The target is a DUF1937 domain-containing protein from unclassified Lentisphaerota.

Target sequence: MIYLASPYSDPDLMVRQQRFLMVCREAANLMRQGEMVYSPIAHGHCISRCGLPFDADYWDAHSRLMLARCESLAVVRLPGWETSVGVQREIEMAKTMGIPIRHVAPRENAPAGAEA

Starting antibody Fv, numbered sequentially along each chain: VH: EVQLQESGPSLVKPSQTLSLTCSVTGDSIEYRIWSWIRKFPGNKLEYMGYIFLADDTLYHPSLKSRISITRDTSKNQHYLQLSSVTTEDTATYYCANLIKGYWGEGTLVTVSA VL: DIVLTQSPATLSVTPGDSVSLSCRASQSVSIALHWYQQKSHESPRLLIKYGSTLHSGIPSRFSGSGSGTDFTLSINSVETEDFGMYFCQQGATEPVTFGGGTKLEIK

In silico complex, binder last:
């Protein structure tokens, strides 16, 4: 199973909603290619709207547990990935666990390296 | 550059449905949140709602029984429908992407007999 | 709904004055508070995102401060092109809401 890391946290809910749906699209694309994908954002976004914090500090323990059960960490290069605290934490967790890290280009409608 | 343009009738009769089109050039509408906002006489702004991927919508609670926001990604357009209008729906209507700060020019819709 | 209260409703100034505009939220919006300018017959123009981040292309005489419930937009040395309406907008909680606006006018 692949752990799909993507940017999420923002004080503005509309940004979080955009980031959630974008990574769901990327996860679905990988799954159509035969990959088994876990996205912490696809899992946690709607749950956090039930009154839990959305920040990486709150979700850290859950993400660590799930990453430990994955074969690799894939970082999808959606806008904001380079500066995402959550993505950087997941990269450091994967390094500590000895889990391979790779990058995935977003589907063709999102230019590589483009910032919002 | 990204450009947004509202279009539709400028005059609508009470009890009818107001229908507007937002045409977007310079960007695909599929992967961005697109909003409708209106400005009443007296400069009051009201957020009406948005549409996004998988036709996920959010509507202002005061409008939810009368509003529909839809899109056609093949035409790169999104649409506002507001049913059962009254003179209190007279406003300038804008389409926007609030995350990027893109706004259309706005279109004045007057509701009168 | 989060109510955004802007004050004053009208602010009359002479070009060259420095001014501050207030926006108060009915509950915390963290830093998800954005500022817009709207001149007559124009669309809203984004000035400040996240309480204090100057948007691309906006003159440095504009600045923002605050978090939580109390926010301030400041204009250092008002220019004649700055007269118009100013609105705050919160994005922390659905539905998105706008303040009632402050009119900045020539004295």
């Amino acid at each position: 199973m692949i752990y799909l890391a993507s940017p999420y946290s923002d004080p503005d809910l509309m940004v979080r909603q955009q980031r959630f749906l974008m990574v769901c699209r990327e996860a679905a694309n990988l799954m159509r290619q035969g990959e088994m994908v876990y996205s912490p954002i696809a899992h946690g976004h709607c749950i956090s709207r039930c009154g839990l914090p959305f920040d990486a500090d709150y979700w850290d323990a859950h993400s660590r547990l799930m990453l430990a059960r994955c074969e690799s960490l894939a970082v999808v290069r959606l806008p904001g990935w380079e500066t995402s605290v959550g993505v950087q934490r997941e990269i450091e967790m994967a390094k500590t666990m000895g889990i391979p890290i790779r990058h995935v280009a977003p589907r063709e409608n999102a230019p590589a390296g483009a910032e919002a | 550059e990204v450009q947004l343009q509202e279009s539709g009738p400028s005059l609508v009769k009470p009890s009818q449905t107001l229908s507007l089109t937002c045409s977007v050039t310079g960007d695909s509408i599929e992967y961005r949140i697109w909003s409708w906002i209106r400005k009443f006489p007296g400069n009051k702004l009201e957020y009406m709602g948005y549409i996004f991927l998988a036709d996920d919508t959010l509507y202002h609670p005061s409008l939810k029984s009368r509003i529909s926001i839809t899109r056609d990604t093949s035409k790169n357009q999104h649409y506002l429908q507001l049913s059962s209008v009254t003179t209190e729906d007279t406003a300038t209507y804008y389409c926007a992407n609030l995350i990027k700060g893109y706004w259309g020019e706005g279109t004045l819709v007057t509701v009168s007999a | 709904d989060i109510v955004l209260t802007q004050s004053p409703a009208t602010l009359s100034v002479t070009p060259g004055d420095s001014v501050s505009l207030s926006c108060r939220a009915s509950q915390s919006v963290s830093i998800a508070l954005h500022w817009y300018q709207q001149k007559s017959h124009e669309s809203p123009r984004l000035l400040i995102k996240y309480g204090s981040t100057l948007h691309s292309g906006i003159p440095s005489r504009f600045s923002g401060s605050g978090s939580g419930t109390d926010f301030t937009l400041s204009i250092n040395s008002v220019e004649t092109e700055d007269f118009g309406m100013y609105f705050c907008q919160q994005g922390a909680t659905e539905p998105v809401t706008f303040g009632g606006g402050t009119k900045l006018e020539i004295k």

All structures and outcomes here are computed predictions, and none has been tested by experiment.

## Light-chain position 93

Would light-chain T93E hurt the binder's grip on the target? No, binding is predicted to hold steady. This CDR-L3 threonine has no lasting contact with the target, and the longer glutamate only grazes target L13, a hydrophobic side chain with little to offer a carboxylate. Elsewhere, heavy-chain L53 loses touch with target R25. The starting design remains the best design so far.

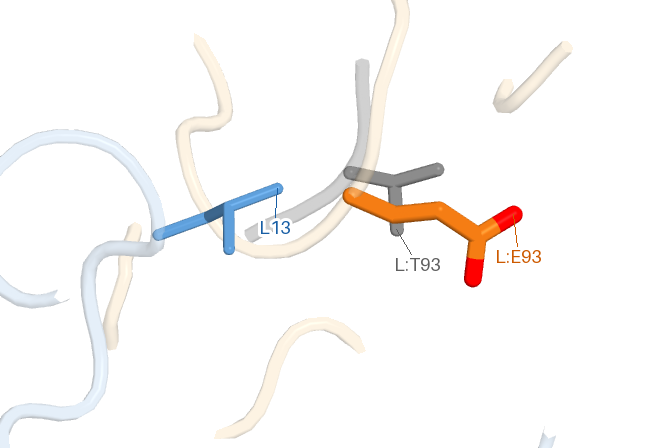
Light-chain T93E beside target L13, with the old side chain in gray, the new one in orange and target residues in blue. The close-ups each come from a single predicted structure, whose polar contacts are dashed; the description keeps to bonds found in a majority of the models.

## Heavy-chain position 52

Is heavy-chain F52G enhancing, neutral or detrimental for affinity? Enhancing, in the prediction. The CDR-H2 phenylalanine lies against Q18, L21 and M22 on a target helix, whereas glycine hardly reaches L21.

The apparent compensation comes from CDR-H1: heavy-chain Y31 and I33 gain backbone hydrogen bonds to target Q18, and I33 now meets target L21, although heavy-chain L98 leaves target M14. Removing the ring may let the neighboring loop settle closer to the helix. F52G is carried forward.

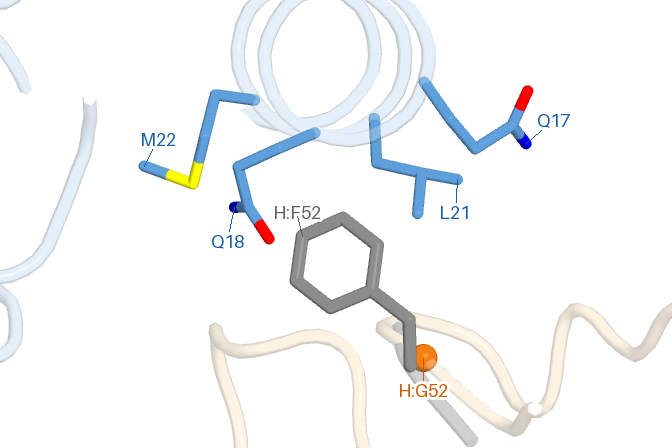
Heavy-chain F52G with target Q17, Q18, L21 and M22.

## Light-chain positions 92 and 94

What is the expected effect of light-chain A92S+E94D on binding? Neutral. Both changes in CDR-L3 are conservative. Serine, like alanine, only skims target P11, L13 and R16. Aspartate keeps the glutamate's contact with target L13 and its salt bridge to target R49, so either acid seems able to reach.

Farther away, heavy-chain Y50 loses its contacts with target M14 and Q17, while heavy-chain L98 picks up M14 and light-chain A32 picks up target D12. Neither mutation is kept.

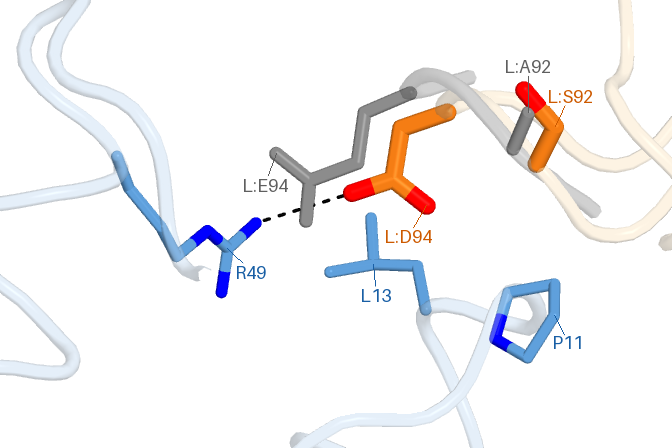
Light-chain A92S+E94D with target P11, L13 and R49.

## Heavy-chain position 50

Does heavy-chain Y50D strengthen or weaken the complex? It is predicted to weaken it. In the best design so far, this CDR-H2 tyrosine rests against target M14 and Q17 and hydrogen-bonds to Q17. The short aspartate only brushes M14.

The previous candidate lost the same tyrosine contacts at no cost, so their loss may not be the whole explanation. Replacing an aromatic ring with a charge beside a hydrophobic methionine is probably unfavorable in itself. The tyrosine stays.

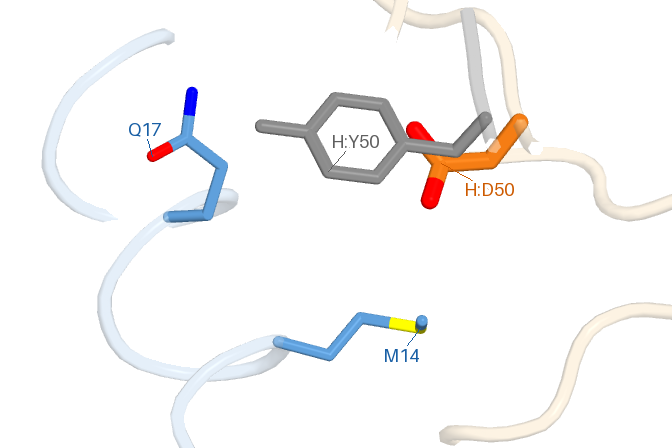
Heavy-chain Y50D with target M14 and Q17.

## Heavy-chain positions 50 and 99

Does heavy-chain Y50E+I99H cost anything in binding? Yes, the predicted loss is large. The candidate cannot be placed reliably on the target, so only the old contacts can guide us.

Heavy-chain Y50 covers target M14 and Q17, and I99 in CDR-H3 fits against target M14, V15 and Q18. Making both more polar plausibly strips hydrophobic cover from M14, though the blame cannot be divided between them. Both mutations are dropped.

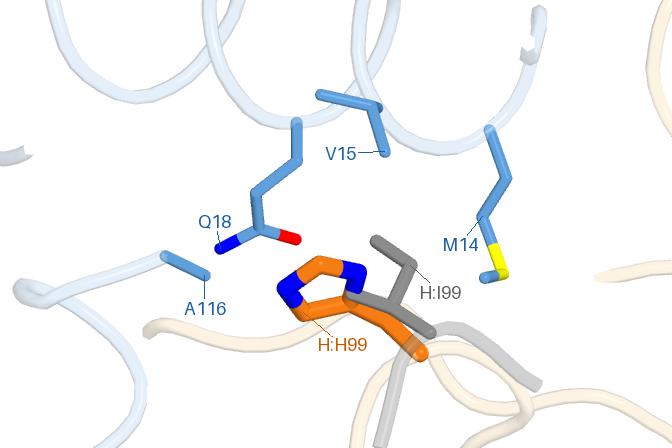
Heavy-chain I99H with target M14, V15, Q18 and A116.

## Heavy-chain positions 32 and 56

Does the heavy-chain R32N+D56L candidate bind more tightly than the best design so far? No, modelled binding is essentially unchanged. Arginine and asparagine at CDR-H1 position 32 both sit at the fringe of target Q18. In CDR-H2, leucine keeps the aspartate's contact with target L21 but cannot make its hydrogen bond to target Q17.

Heavy-chain Y50 again lets go of target M14 and Q17, as heavy-chain L98 and light-chain A32 gain contacts. The bonds to Q17 appear dispensable here, and the pair is not adopted.

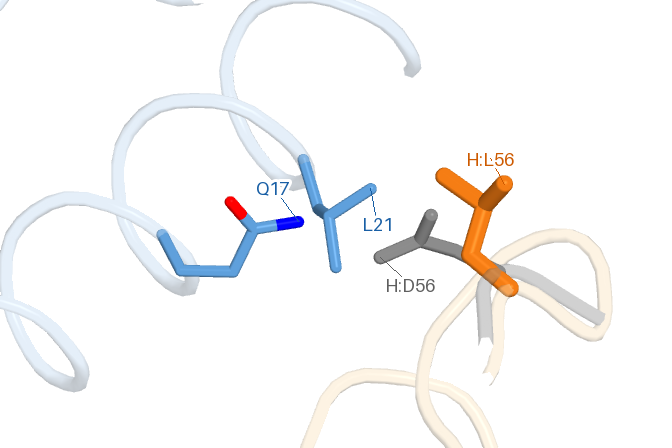
Heavy-chain D56L with target Q17 and L21.

## Heavy-chain position 27 and light-chain position 30

Would heavy-chain D27E + light-chain S30G loosen the binder's hold? No, the prediction shows about the same binding. In CDR-H1, the longer acid trades a glancing contact with target P111 for one with target A112. In CDR-L1, glycine gives up the serine's faint touch on target P11. Both positions lie at the rim, where there is probably little to gain or lose, and the best design so far is unchanged.

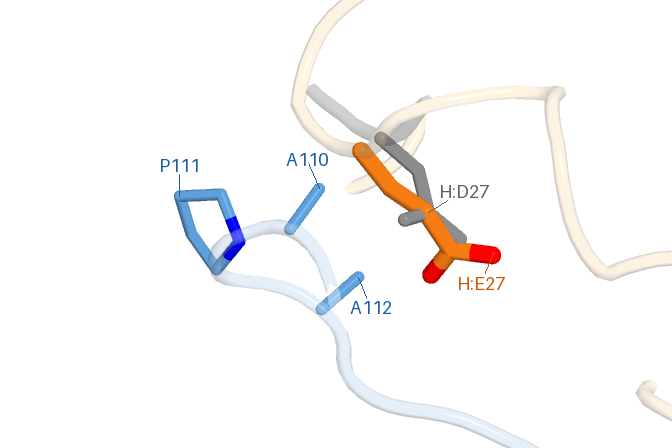
Heavy-chain D27E with target A110, P111 and A112.

## Light-chain positions 50 and 91

How would you classify the effect of light-chain Y50F+G91Q on affinity? Strongly detrimental, as computed, with no trustworthy binding arrangement emerging. Light-chain Y50 in CDR-L2 lies against target D10 and D12 and hydrogen-bonds to D10. Light-chain G91 in CDR-L3 forms a backbone-to-backbone hydrogen bond with target L13.

Phenylalanine lacks the hydroxyl that suits an acidic neighbor, and glutamine adds bulk where the backbones approach closely. Either or both could be responsible, and neither is kept.

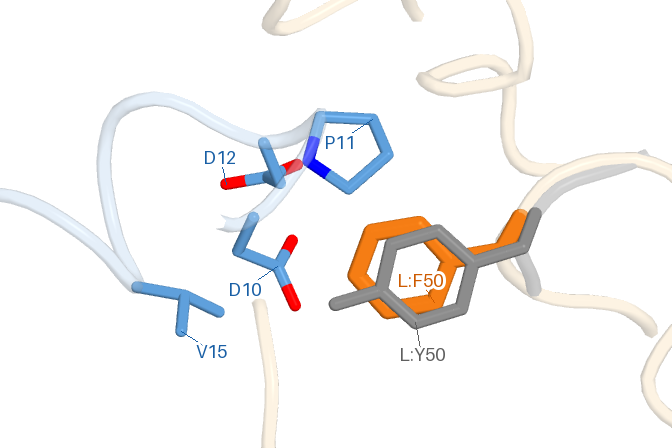
Light-chain Y50F, with the variant laid onto the earlier design's pose, beside target D10, P11, D12 and V15.

## Heavy-chain positions 53 and 58

What does heavy-chain L53D+L58R do to predicted binding? Improves. At CDR-H2 position 53, a leucine lying against target L21 and R25 gives way to an aspartate that forms a salt bridge with R25. Heavy-chain E30 also gains a salt bridge to that arginine, while light-chain Y50 loses contact with target D12.

At position 58, leucine scarcely meets target R49, and the new arginine presses against it, putting like charges together. The charge pairing at R25 looks the likelier benefit, but this candidate cannot separate the mutations. Both join F52G in the best design so far.

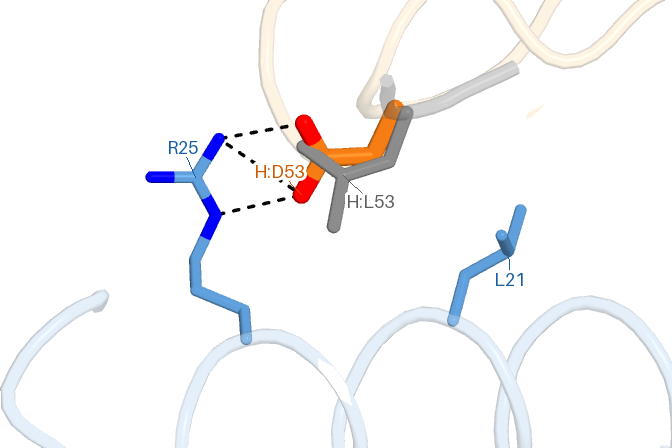
Heavy-chain L53D with target L21 and R25.

## Heavy-chain position 52 and light-chain position 34

Is the complex stronger or weaker with heavy-chain G52F + light-chain H34Y? Neither, according to the prediction. The restored phenylalanine covers target L21, M22 and R25, far more than glycine does. In CDR-L1, tyrosine keeps the histidine's hydrogen bond to target D12 and also leans on that residue.

CDR-H1 rearranges: heavy-chain E30 swaps target R25 for N109, heavy-chain Y31 trades its hydrogen bond to target Q18 for one to the M22 backbone, and heavy-chain I33 leaves target L21. Gains and losses may cancel, and the candidate is set aside.

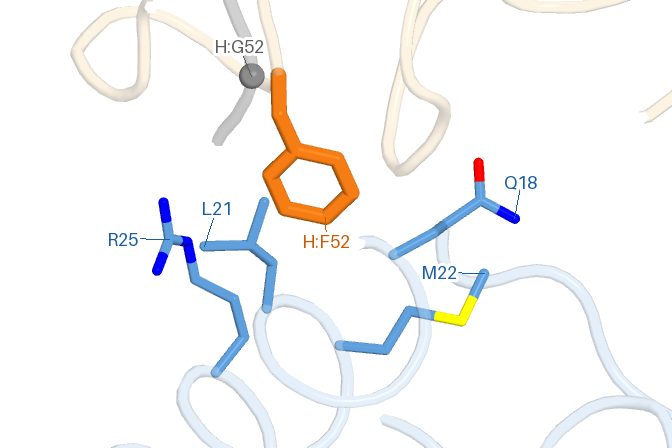
Heavy-chain G52F with target Q18, L21, M22 and R25.

## Heavy-chain position 53

Is there a price for heavy-chain D53H? Yes, predicted binding falls sharply. Histidine settles against target L21, but the aspartate's salt bridge to target R25 disappears, as does the one from heavy-chain E30.

Because this mutation is made alone, it shows that position 53 matters, and suggests that contact with L21 is a poor substitute for a negative charge facing R25. The aspartate stays.

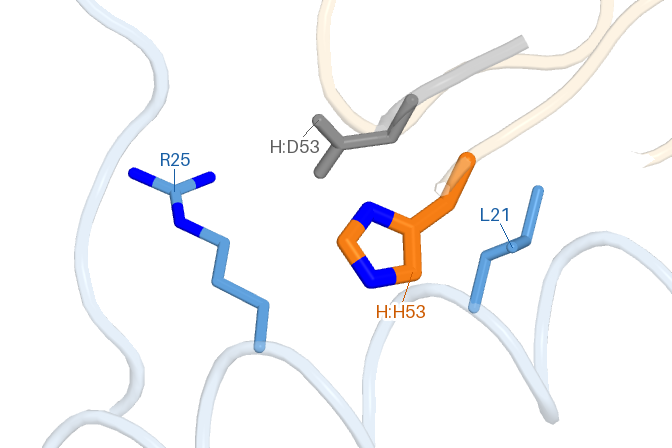
Heavy-chain D53H with target L21 and R25.

## Heavy-chain positions 33 and 53

Does heavy-chain I33L+D53P give tighter binding than the best design so far? No, binding is expected to be weaker. Leucine at CDR-H1 position 33 keeps the isoleucine's contacts with target M14, Q17 and Q18, including the backbone hydrogen bond, but misses L21. Proline at 53 touches target L21 and cannot pair with R25. Heavy-chain Y31 also exchanges its hydrogen bond to target Q18 for contact with M22.

Losing the salt bridge fits the histidine result, although I33L may contribute. Both mutations are discarded.

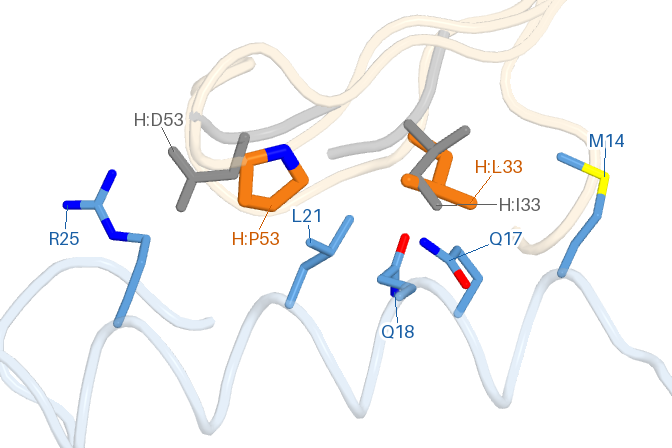
Heavy-chain I33L+D53P with target M14, Q17, Q18, L21 and R25.

## Heavy-chain positions 52 and 54

Would heavy-chain G52F+A54E hurt the grip on the target? No, it is predicted to improve it. Phenylalanine again spreads across target L21, M22 and R25, and heavy-chain Y31 closes on M22 and hydrogen-bonds to its backbone. Heavy-chain E30 moves from target R25 to N109, while the hydrogen bonds from heavy-chain Y31 to target Q18 and from heavy-chain D56 to target Q17 are lost.

Neither alanine nor glutamate at CDR-H2 position 54 has a stable target contact, so the contacts do not fully explain why this pair helps when G52F with light-chain H34Y does not. Extra negative charge in the loop facing R25 may play a part, and the ring's value seems to depend on its surroundings. Both mutations are carried forward.

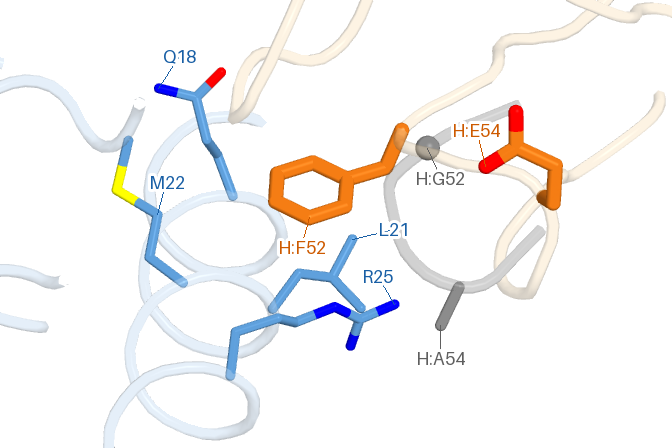
Heavy-chain G52F+A54E with target Q18, L21, M22 and R25.

## Heavy-chain position 58

Is heavy-chain R58T enhancing, neutral or detrimental? Neutral, as modelled. Threonine removes the positive charge near target R49 and makes no lasting contact of its own. The arginine therefore seems neither a real liability nor an asset, which supports L53D as the useful half of L53D+L58R. The best design so far keeps R58.

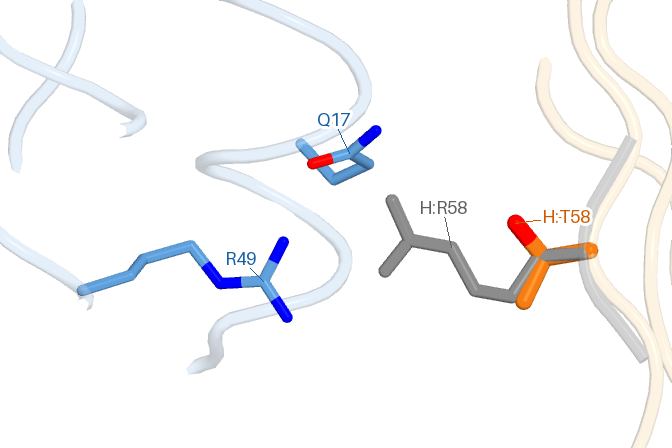
Heavy-chain R58T with target Q17 and R49.

## Light-chain position 91

Is the effect of light-chain G91I on binding positive, negative or neutral? Negative, in the prediction. The backbone hydrogen bond to target L13 survives, and both the isoleucine and light-chain Y50 gain contact with target D12. Meanwhile, heavy-chain K100 loses its hydrogen bond to the backbone of target A116.

More contact need not be better: a branched hydrophobic group probably crowds D12 or shields its charge from water. That would also fit the earlier loss with a pair containing G91Q. The glycine stays.

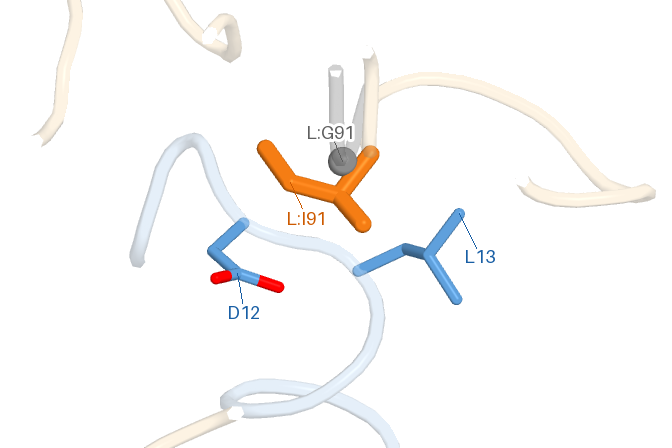
Light-chain G91I with target D12 and L13.

## The resulting design

The best design overall carries heavy-chain L53D+A54E+L58R, with position 52 back to phenylalanine. It is predicted to bind far better than the starting design, through a confidently modelled interface.

Its sequence: VH: EVQLQESGPSLVKPSQTLSLTCSVTGDSIEYRIWSWIRKFPGNKLEYMGYIFDEDDTRYHPSLKSRISITRDTSKNQHYLQLSSVTTEDTATYYCANLIKGYWGEGTLVTVSA VL: DIVLTQSPATLSVTPGDSVSLSCRASQSVSIALHWYQQKSHESPRLLIKYGSTLHSGIPSRFSGSGSGTDFTLSINSVETEDFGMYFCQQGATEPVTFGGGTKLEIK

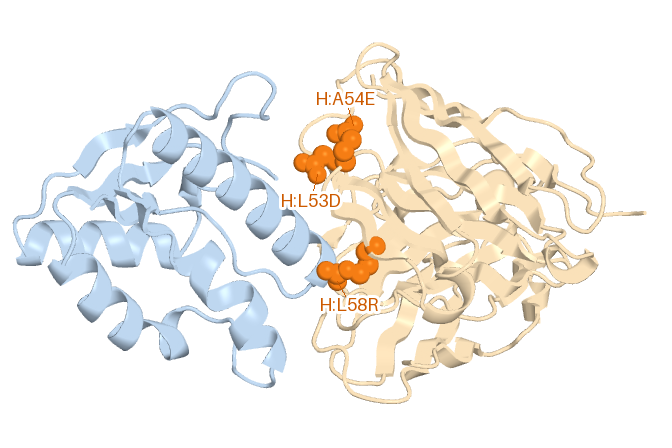
The whole final complex, with the target in pale blue, the binder in pale orange and side chains that differ from the start as orange spheres.

## What the target asks of a binder

The predictions favor negative charge facing target R25. Heavy-chain D53 is the best-supported choice, and heavy-chain D56 also pairs with R25 in the resulting design. Along the same helix, they favor aromatic and hydrophobic cover: heavy-chain Y47, Y50, I33 and I99 around target M14, and heavy-chain Y31 and F52 over M22, though glycine can serve at 52 in some settings.

At the target loop from D10 to D12, the predictions favor hydrogen-bond donors such as light-chain Y50 and H34, with light-chain G91 leaving room for backbone pairing with target L13. Either acid at light-chain 94 pairs with target R49. Heavy-chain 27, 32 and 58 and light-chain 30, 92 and 93 tolerate the changes tried.

The predictions argue against removing the acid at heavy-chain 53, putting an acid at heavy-chain 50 beside target M14, or adding bulk at light-chain 91.